# KhpA: Nanobody Interface Notes

## The target

The target was KhpA, an RNA-binding protein from an unclassified member of the Elusimicrobiota; the chain used here may be only one domain of it. KH-type proteins such as this one typically hold RNA beside a glycine-rich loop. The binder was a nanobody, a single antibody domain that makes contact mainly through three loops, CDR1 to CDR3. Everything said here about binding, structures and outcomes alike, was computed rather than measured. Whether any of these designs binds in reality is unknown.

Target sequence: MKELVEYIVKSLVDNSKEVNISIDDSEIGKVIKIKVDDSDKGRIIGKQGKIIKAIRQVVAAAATKKNEKYRVEVLE

Starting nanobody sequence: QVQLQESGGGLVQAGGSLRLSCVASGRTDGLKVMVWFRQAPGKERKFVAAIVGGRTYYAESVKGRFTISRDNAKNTVHLQMNSLKPEDTAVYYCHSLSSEVSEAYWGKGTQVTVSS

Residues are numbered sequentially along each chain.

## The site

The modelled site on the target was mostly helical. One part was a greasy surface with some aromatic character, made by L4, Y7, I8, L12, I51, A54, V58, A61 and A62. The other part was polar and positively charged, with R43 and K50 on helices and G46 and K47 in a loop. E3 added a negative charge near L4 and Y7.

In the starting design, the binder's framework residues F37 and F47 covered the target's V58, A61, A62 and L4, and F47 also shared a backbone hydrogen bond with A61. CDR1 placed K32 against S11 and V33 against I8. CDR2 brought V52, R55 and Y57 to Y7, I8 and L4. CDR3 supplied L97 for the greasy surface, S99 beside L12, S102 at the G46–K47 loop, and E103 in a salt bridge with K50. This design was the first baseline.

## CDR1, CDR2 and the CDR3 edge

For the binder in complex with the target, the V33→A variant was predicted to be an affinity-reducing change. V33 sits in CDR1, and in the baseline it lay against the target's I8. The model did not place A33 reliably, so its contacts could not be compared. A likely reason is size: alanine is nonpolar like valine, but offers less surface to a greasy neighbor. The baseline kept V33.

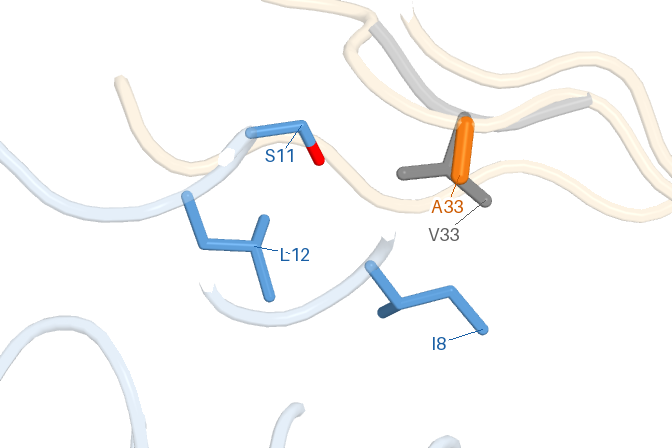
Close-up of V33→A, with the old side chain in gray, the new one in orange and the target's I8, S11 and L12 in blue. Throughout, dashed lines are the polar contacts of just the one model drawn; the text counts only contacts that most of the models share.

Basically, A104→V was predicted to push binding nowhere. A104 is near the end of CDR3, where it only grazed the target's K50 and A54. V104 made firmer contact with K50. Elsewhere, the binder's S99 gained contact with R43 and the S102 side chain gained a hydrogen bond to the backbone of K47, while L97 lost its contact with I51. These gains and losses may have offset one another. The baseline kept A104.

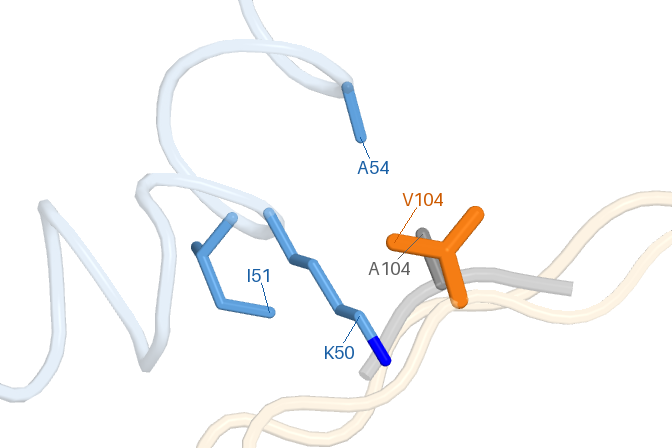
Close-up of A104→V, with the target's K50, I51 and A54.

The R55→L variant of the binder was predicted to engage the target less strongly than the baseline did. R55 belongs to CDR2 and lay against the target's Y7. L55 had no dependable position in the model, so what replaced that contact is unknown. Leucine is greasy but shorter and uncharged, which suggests that arginine's reach or charge was useful here. R55 stayed in the baseline.

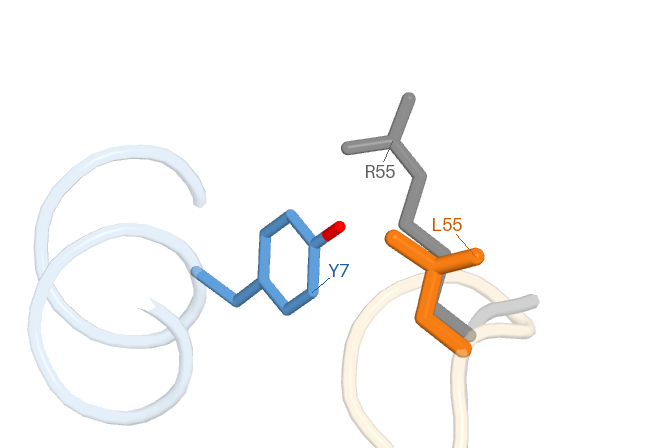
Close-up of R55→L, with the target's Y7.

## CDR3 against K50 and the loop

Candidate entry: replacement A104→W; predicted standing against the baseline: underperformed it. This was the same CDR3 position as before, with alanine lightly touching K50 and A54. The pose of W104 was too uncertain to read contacts from. Tryptophan is far larger than either alanine or valine, so a plausible inference is that the spot had no room for that much bulk. The baseline again kept A104.

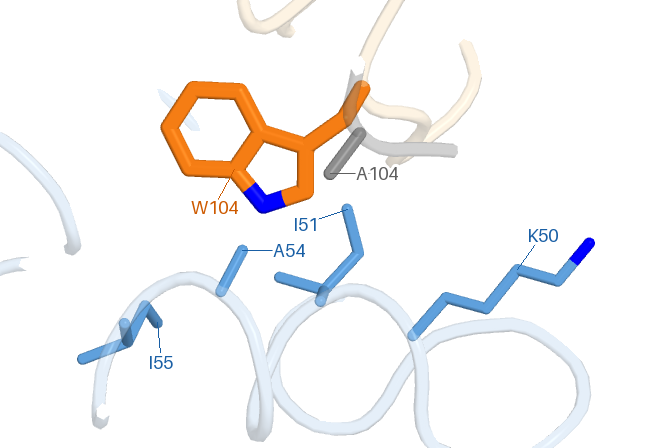
Close-up of A104→W, with the target's K50, I51, A54 and I55.

For the binder in complex with the target, the S99→L variant was predicted to be an affinity-reducing change. S99 is in the middle of CDR3 and touched the target's L12. A greasy residue might seem a natural partner for L12, but the model gave L99 no placement that could be trusted. Leucine is also much bulkier than serine, and size may have been the problem. S99 remained in the baseline.

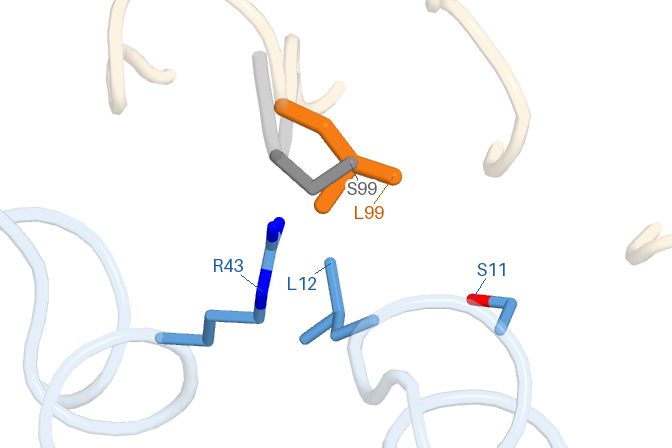
Close-up of S99→L, with the target's S11, L12 and R43.

Basically, E103→W was predicted to push binding downward. E103, late in CDR3, formed a salt bridge with the target's K50. The new tryptophan was not confidently positioned, but it carries no charge and so could not have kept that salt bridge. Losing a negative charge opposite a lysine is the simplest explanation. E103 was retained.

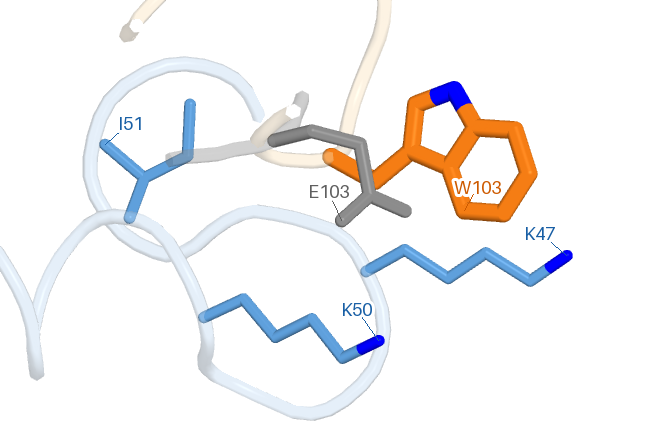
Close-up of E103→W, with the target's K47, K50 and I51.

The S102→T variant of the binder was predicted to engage the target less strongly than the baseline did. S102 lies in CDR3, next to E103, and touched G46 and K47 in the target's loop. Threonine keeps the hydroxyl and adds a methyl group. Its modelled pose was unreliable, so the contacts did not show why it fared worse; the extra bulk is one possibility. The baseline kept S102.

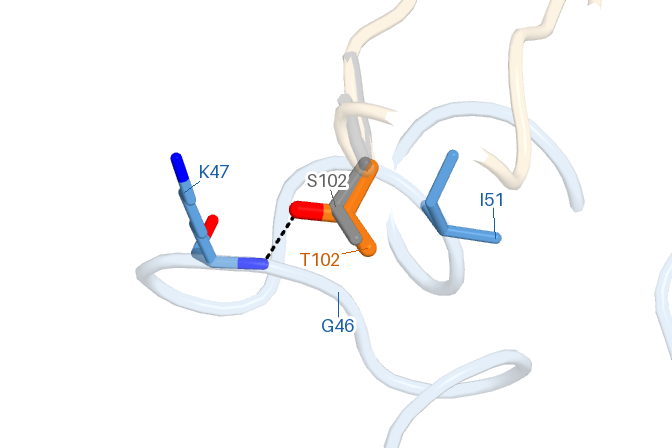
Close-up of S102→T, with the target's G46, K47 and I51.

## CDR2 position 57 and CDR3 near R43

Candidate entry: replacement Y57→N; predicted standing against the baseline: outperformed it. Position 57 is at the end of CDR2, where the tyrosine touched the target's L4. N57 touched L4 too, although asparagine is smaller and not aromatic. Elsewhere, the binder's E100 gained a salt bridge with R43, and L97 lost contact with I51. The new salt bridge may have contributed, but the local contacts did not explain the gain. N57 was carried forward into the new baseline.

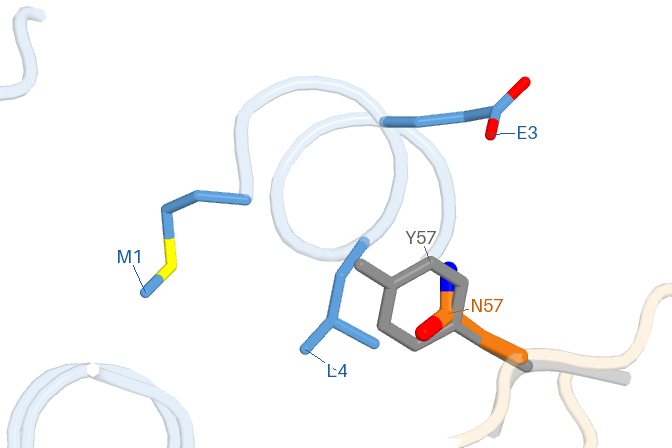
Close-up of Y57→N, with the target's M1, E3 and L4.

For the binder in complex with the target, the S102→L variant was predicted to be an affinity-neutral change. In the current baseline, S102 touched G46 and K47, and its side chain hydrogen-bonded to the backbone of K47. L102 instead lay against R43 and G46 and shared a backbone-to-backbone hydrogen bond with K47. The neighboring S99 now bonded to R43 through its backbone rather than its side chain, L97 regained I51, and E100 lost its salt bridge with R43. Greasy contact may have made up for the lost polar ones. The baseline kept S102.

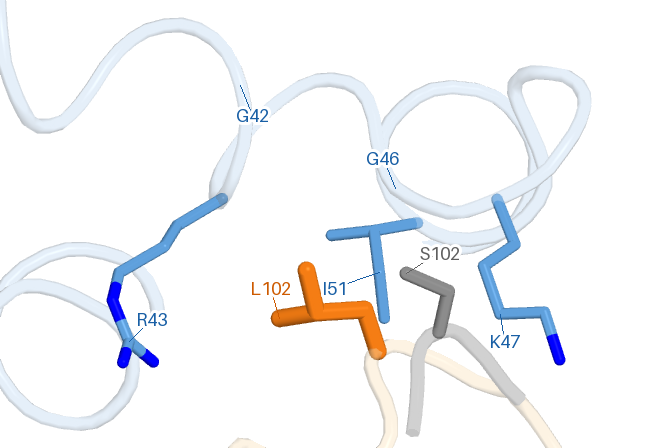
Close-up of S102→L, with the target's G42, R43, G46, K47 and I51.

Basically, S99→A was predicted to push binding upward. In CDR3, S99 touched L12 and R43, and its side chain hydrogen-bonded both to the backbone of L12 and to R43. A99 kept the two contacts but gave up both hydrogen bonds, so the contacts alone would not have foretold a gain. One inference is that a small, nonpolar side chain suited the space beside L12 better than a polar one. A99 joined N57 in the new baseline.

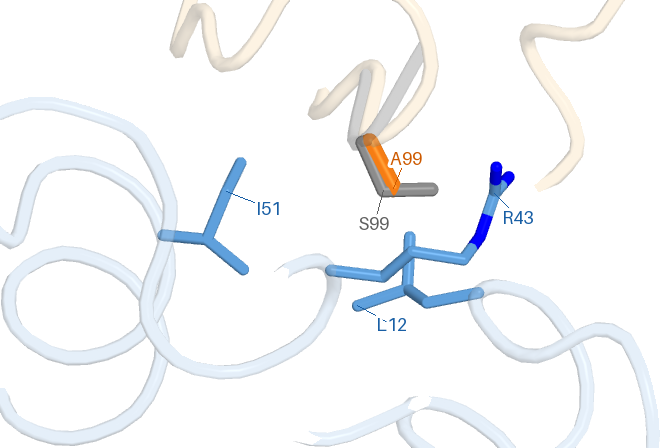
Close-up of S99→A, with the target's L12, R43 and I51.

## CDR2 beside E3 and Y7, CDR3 beside K50 and K47

The N57→F variant of the binder was predicted to engage the target more strongly than the baseline did. N57 had touched only L4 on the target. F57 reached E3, L4 and Y7, and the nearby R55 gained a salt bridge with E3. A large aromatic side chain fits well with greasy L4 and aromatic Y7, and the new charge pair may have helped as well; the two effects cannot be separated here. F57 was carried forward, alongside A99.

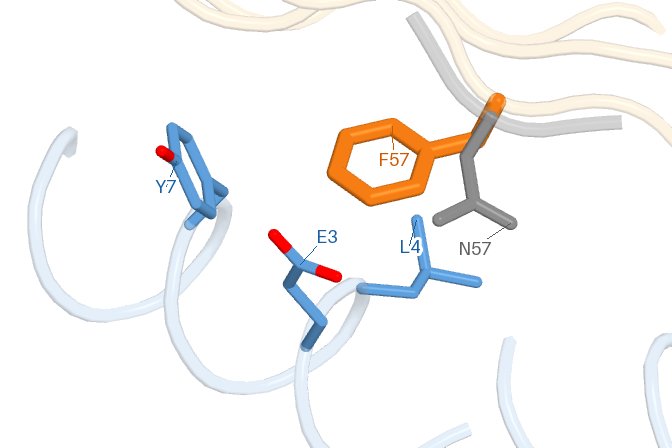
Close-up of N57→F, with the target's E3, L4 and Y7.

Candidate entry: replacement E103→D; predicted standing against the baseline: underperformed it. Both residues are acidic, and D103 kept the CDR3 salt bridge with the target's K50. Around it, L97 gained A54, A99 exchanged its contact with R43 for a backbone hydrogen bond to it, and S102 bonded to K47 through its backbone instead of its side chain. Aspartate is one carbon shorter, so keeping the salt bridge may have meant shifting the rest of the loop. E103 stayed.

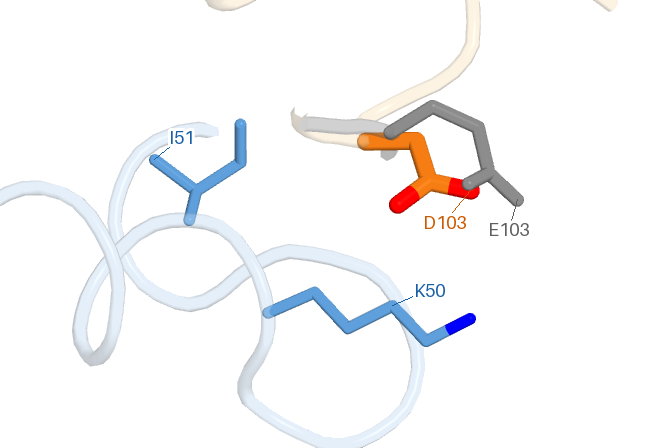
Close-up of E103→D, with the target's K50 and I51.

For the binder in complex with the target, the S102→F variant was predicted to be a strongly affinity-reducing change. S102 had touched G46 and K47, with a side-chain hydrogen bond to the backbone of K47. F102 touched R43, G46 and K47, but phenylalanine could not supply that bond. In CDR1, K32 also lost its contact with S11. More contact did not mean better predicted binding: a bulky ring with no polar group seems poorly suited to this loop. The baseline kept S102.

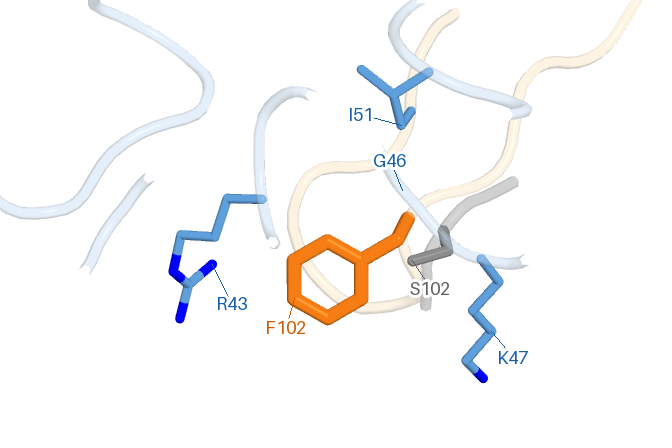
Close-up of S102→F, with the target's R43, G46, K47 and I51.

## CDR2 and CDR3, at and beyond the contact edge

Basically, G54→E was predicted to push binding nowhere. G54 is in CDR2, just before R55, and had no steady contact with the target. E54 had none either, and no other contact changed. A side chain that does not meet the target would be expected to matter little, even when it brings a charge. The baseline kept G54.

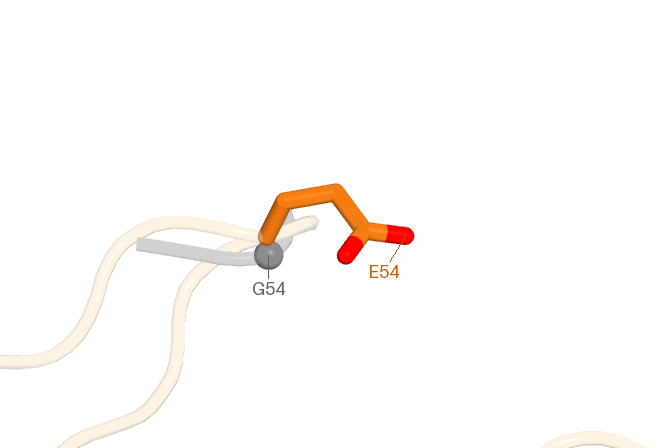
Close-up of G54→E, where no target residue is close enough to be drawn.

The F57→Y variant of the binder was predicted to engage the target less strongly than the baseline did. Both aromatic residues touched the target's E3, L4 and Y7 from the end of CDR2, so the listed contacts did not separate them. The only chemical difference is tyrosine's hydroxyl, and a polar group may be less welcome in this largely greasy pocket. F57 remained.

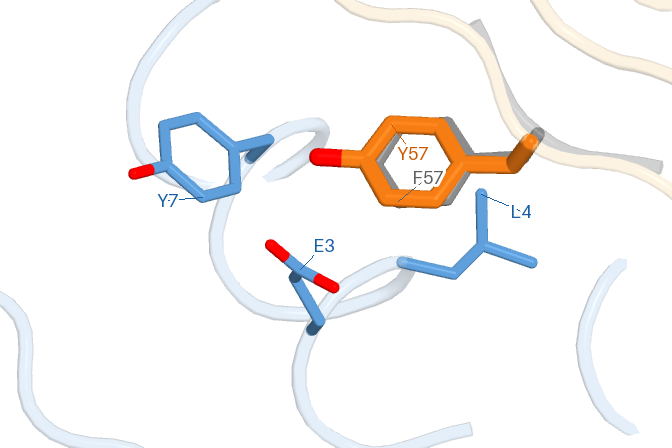
Close-up of F57→Y, with the target's E3, L4 and Y7.

Candidate entry: replacement V101→E; predicted standing against the baseline: matched it. V101 lies in CDR3 between E100 and S102, yet neither the valine nor the new glutamate had steady contact with the target. Nearby, L97 gained A54 and E103 made closer contact with K50. These small gains did not translate into a predicted improvement, and the contacts do not say why. The baseline kept V101.

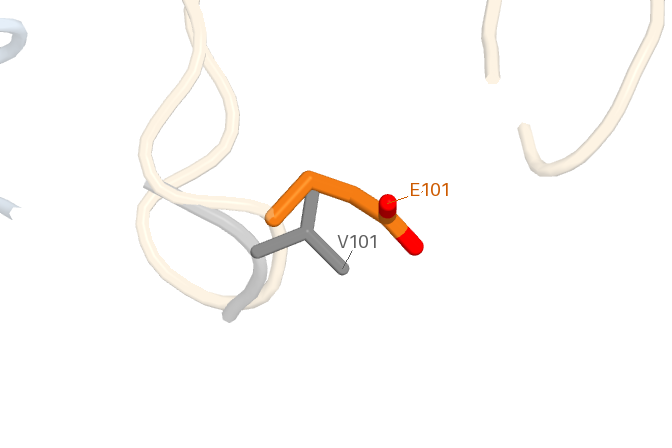
Close-up of V101→E, where no target residue is close enough to be drawn.

For the binder in complex with the target, the S102→T variant, now tried alongside F57 and A99, was predicted to be a strongly affinity-reducing change. T102 still touched G46 and kept its side-chain hydrogen bond to the backbone of K47, but it lost its other contact with K47, and A99 lost R43. The added methyl group may have disturbed a tight fit, though these modest losses do not fully account for so large a drop. S102 stayed in place.

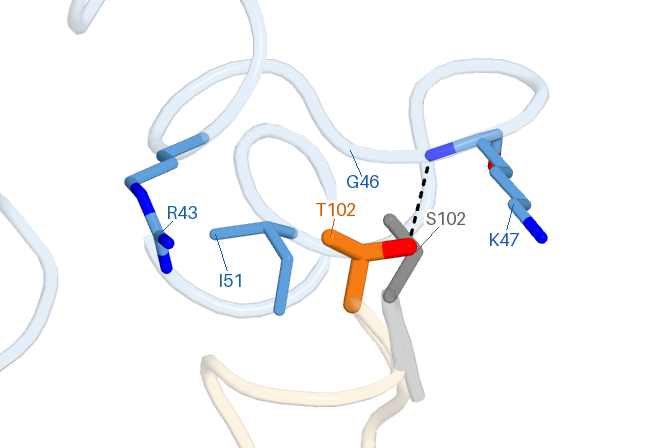
Close-up of S102→T, with the target's R43, G46, K47 and I51.

## The resulting interface

The best design overall was the starting nanobody with Y57→F and S99→A. It was predicted to bind far better than the start, with moderate confidence in its modelled interface. F57 lay against E3, L4 and Y7, R55 paired with E3, E100 paired with R43, and E103 paired with K50. The framework phenylalanines kept their greasy contacts.

Final sequence: QVQLQESGGGLVQAGGSLRLSCVASGRTDGLKVMVWFRQAPGKERKFVAAIVGGRTFYAESVKGRFTISRDNAKNTVHLQMNSLKPEDTAVYYCHSLSAEVSEAYWGKGTQVTVSS

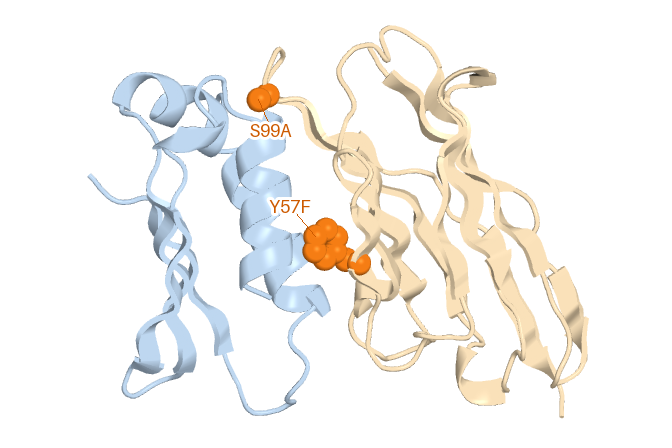
The whole final complex, with the target in pale blue, the binder in pale orange and the side chains that differ from the start as orange spheres.

## What this target wants from a binder

The predictions favored a greasy center with matched charges around it. At position 57, beside L4 and Y7, phenylalanine was the best of the residues tried. Asparagine also beat the original tyrosine, so aromaticity alone was not the rule, and tyrosine lost to phenylalanine despite touching the same residues. At position 33, valine was favored over the smaller alanine against I8. The framework phenylalanines F37 and F47 were never varied, so their importance is only suggested by their contacts.

Charge mattered at the edges. Position 103 favored glutamate opposite K50: tryptophan removed the charge, and aspartate kept the salt bridge but still fared worse. Arginine was favored over leucine at position 55, where it touched Y7 and later also paired with E3. E100 paired with R43 in the final model, but it was never replaced, so its value is untested.

CDR3 favored small residues where it ran close to the target. Position 99 favored alanine over serine, and leucine did worse than serine in the earlier test. At position 102, near G46 and K47, serine was the safest choice: leucine matched it, while threonine and phenylalanine did worse. Bulk alone therefore does not explain that position. At position 104, alanine and valine were equivalent and tryptophan was worse.

Positions 54 and 101 had no steady contact with the target, and adding a glutamate at either changed little. The predictions favor leaving such positions alone, avoiding large side chains near the G46–K47 loop and K50 unless they are tested individually, and not judging a replacement by its number of contacts.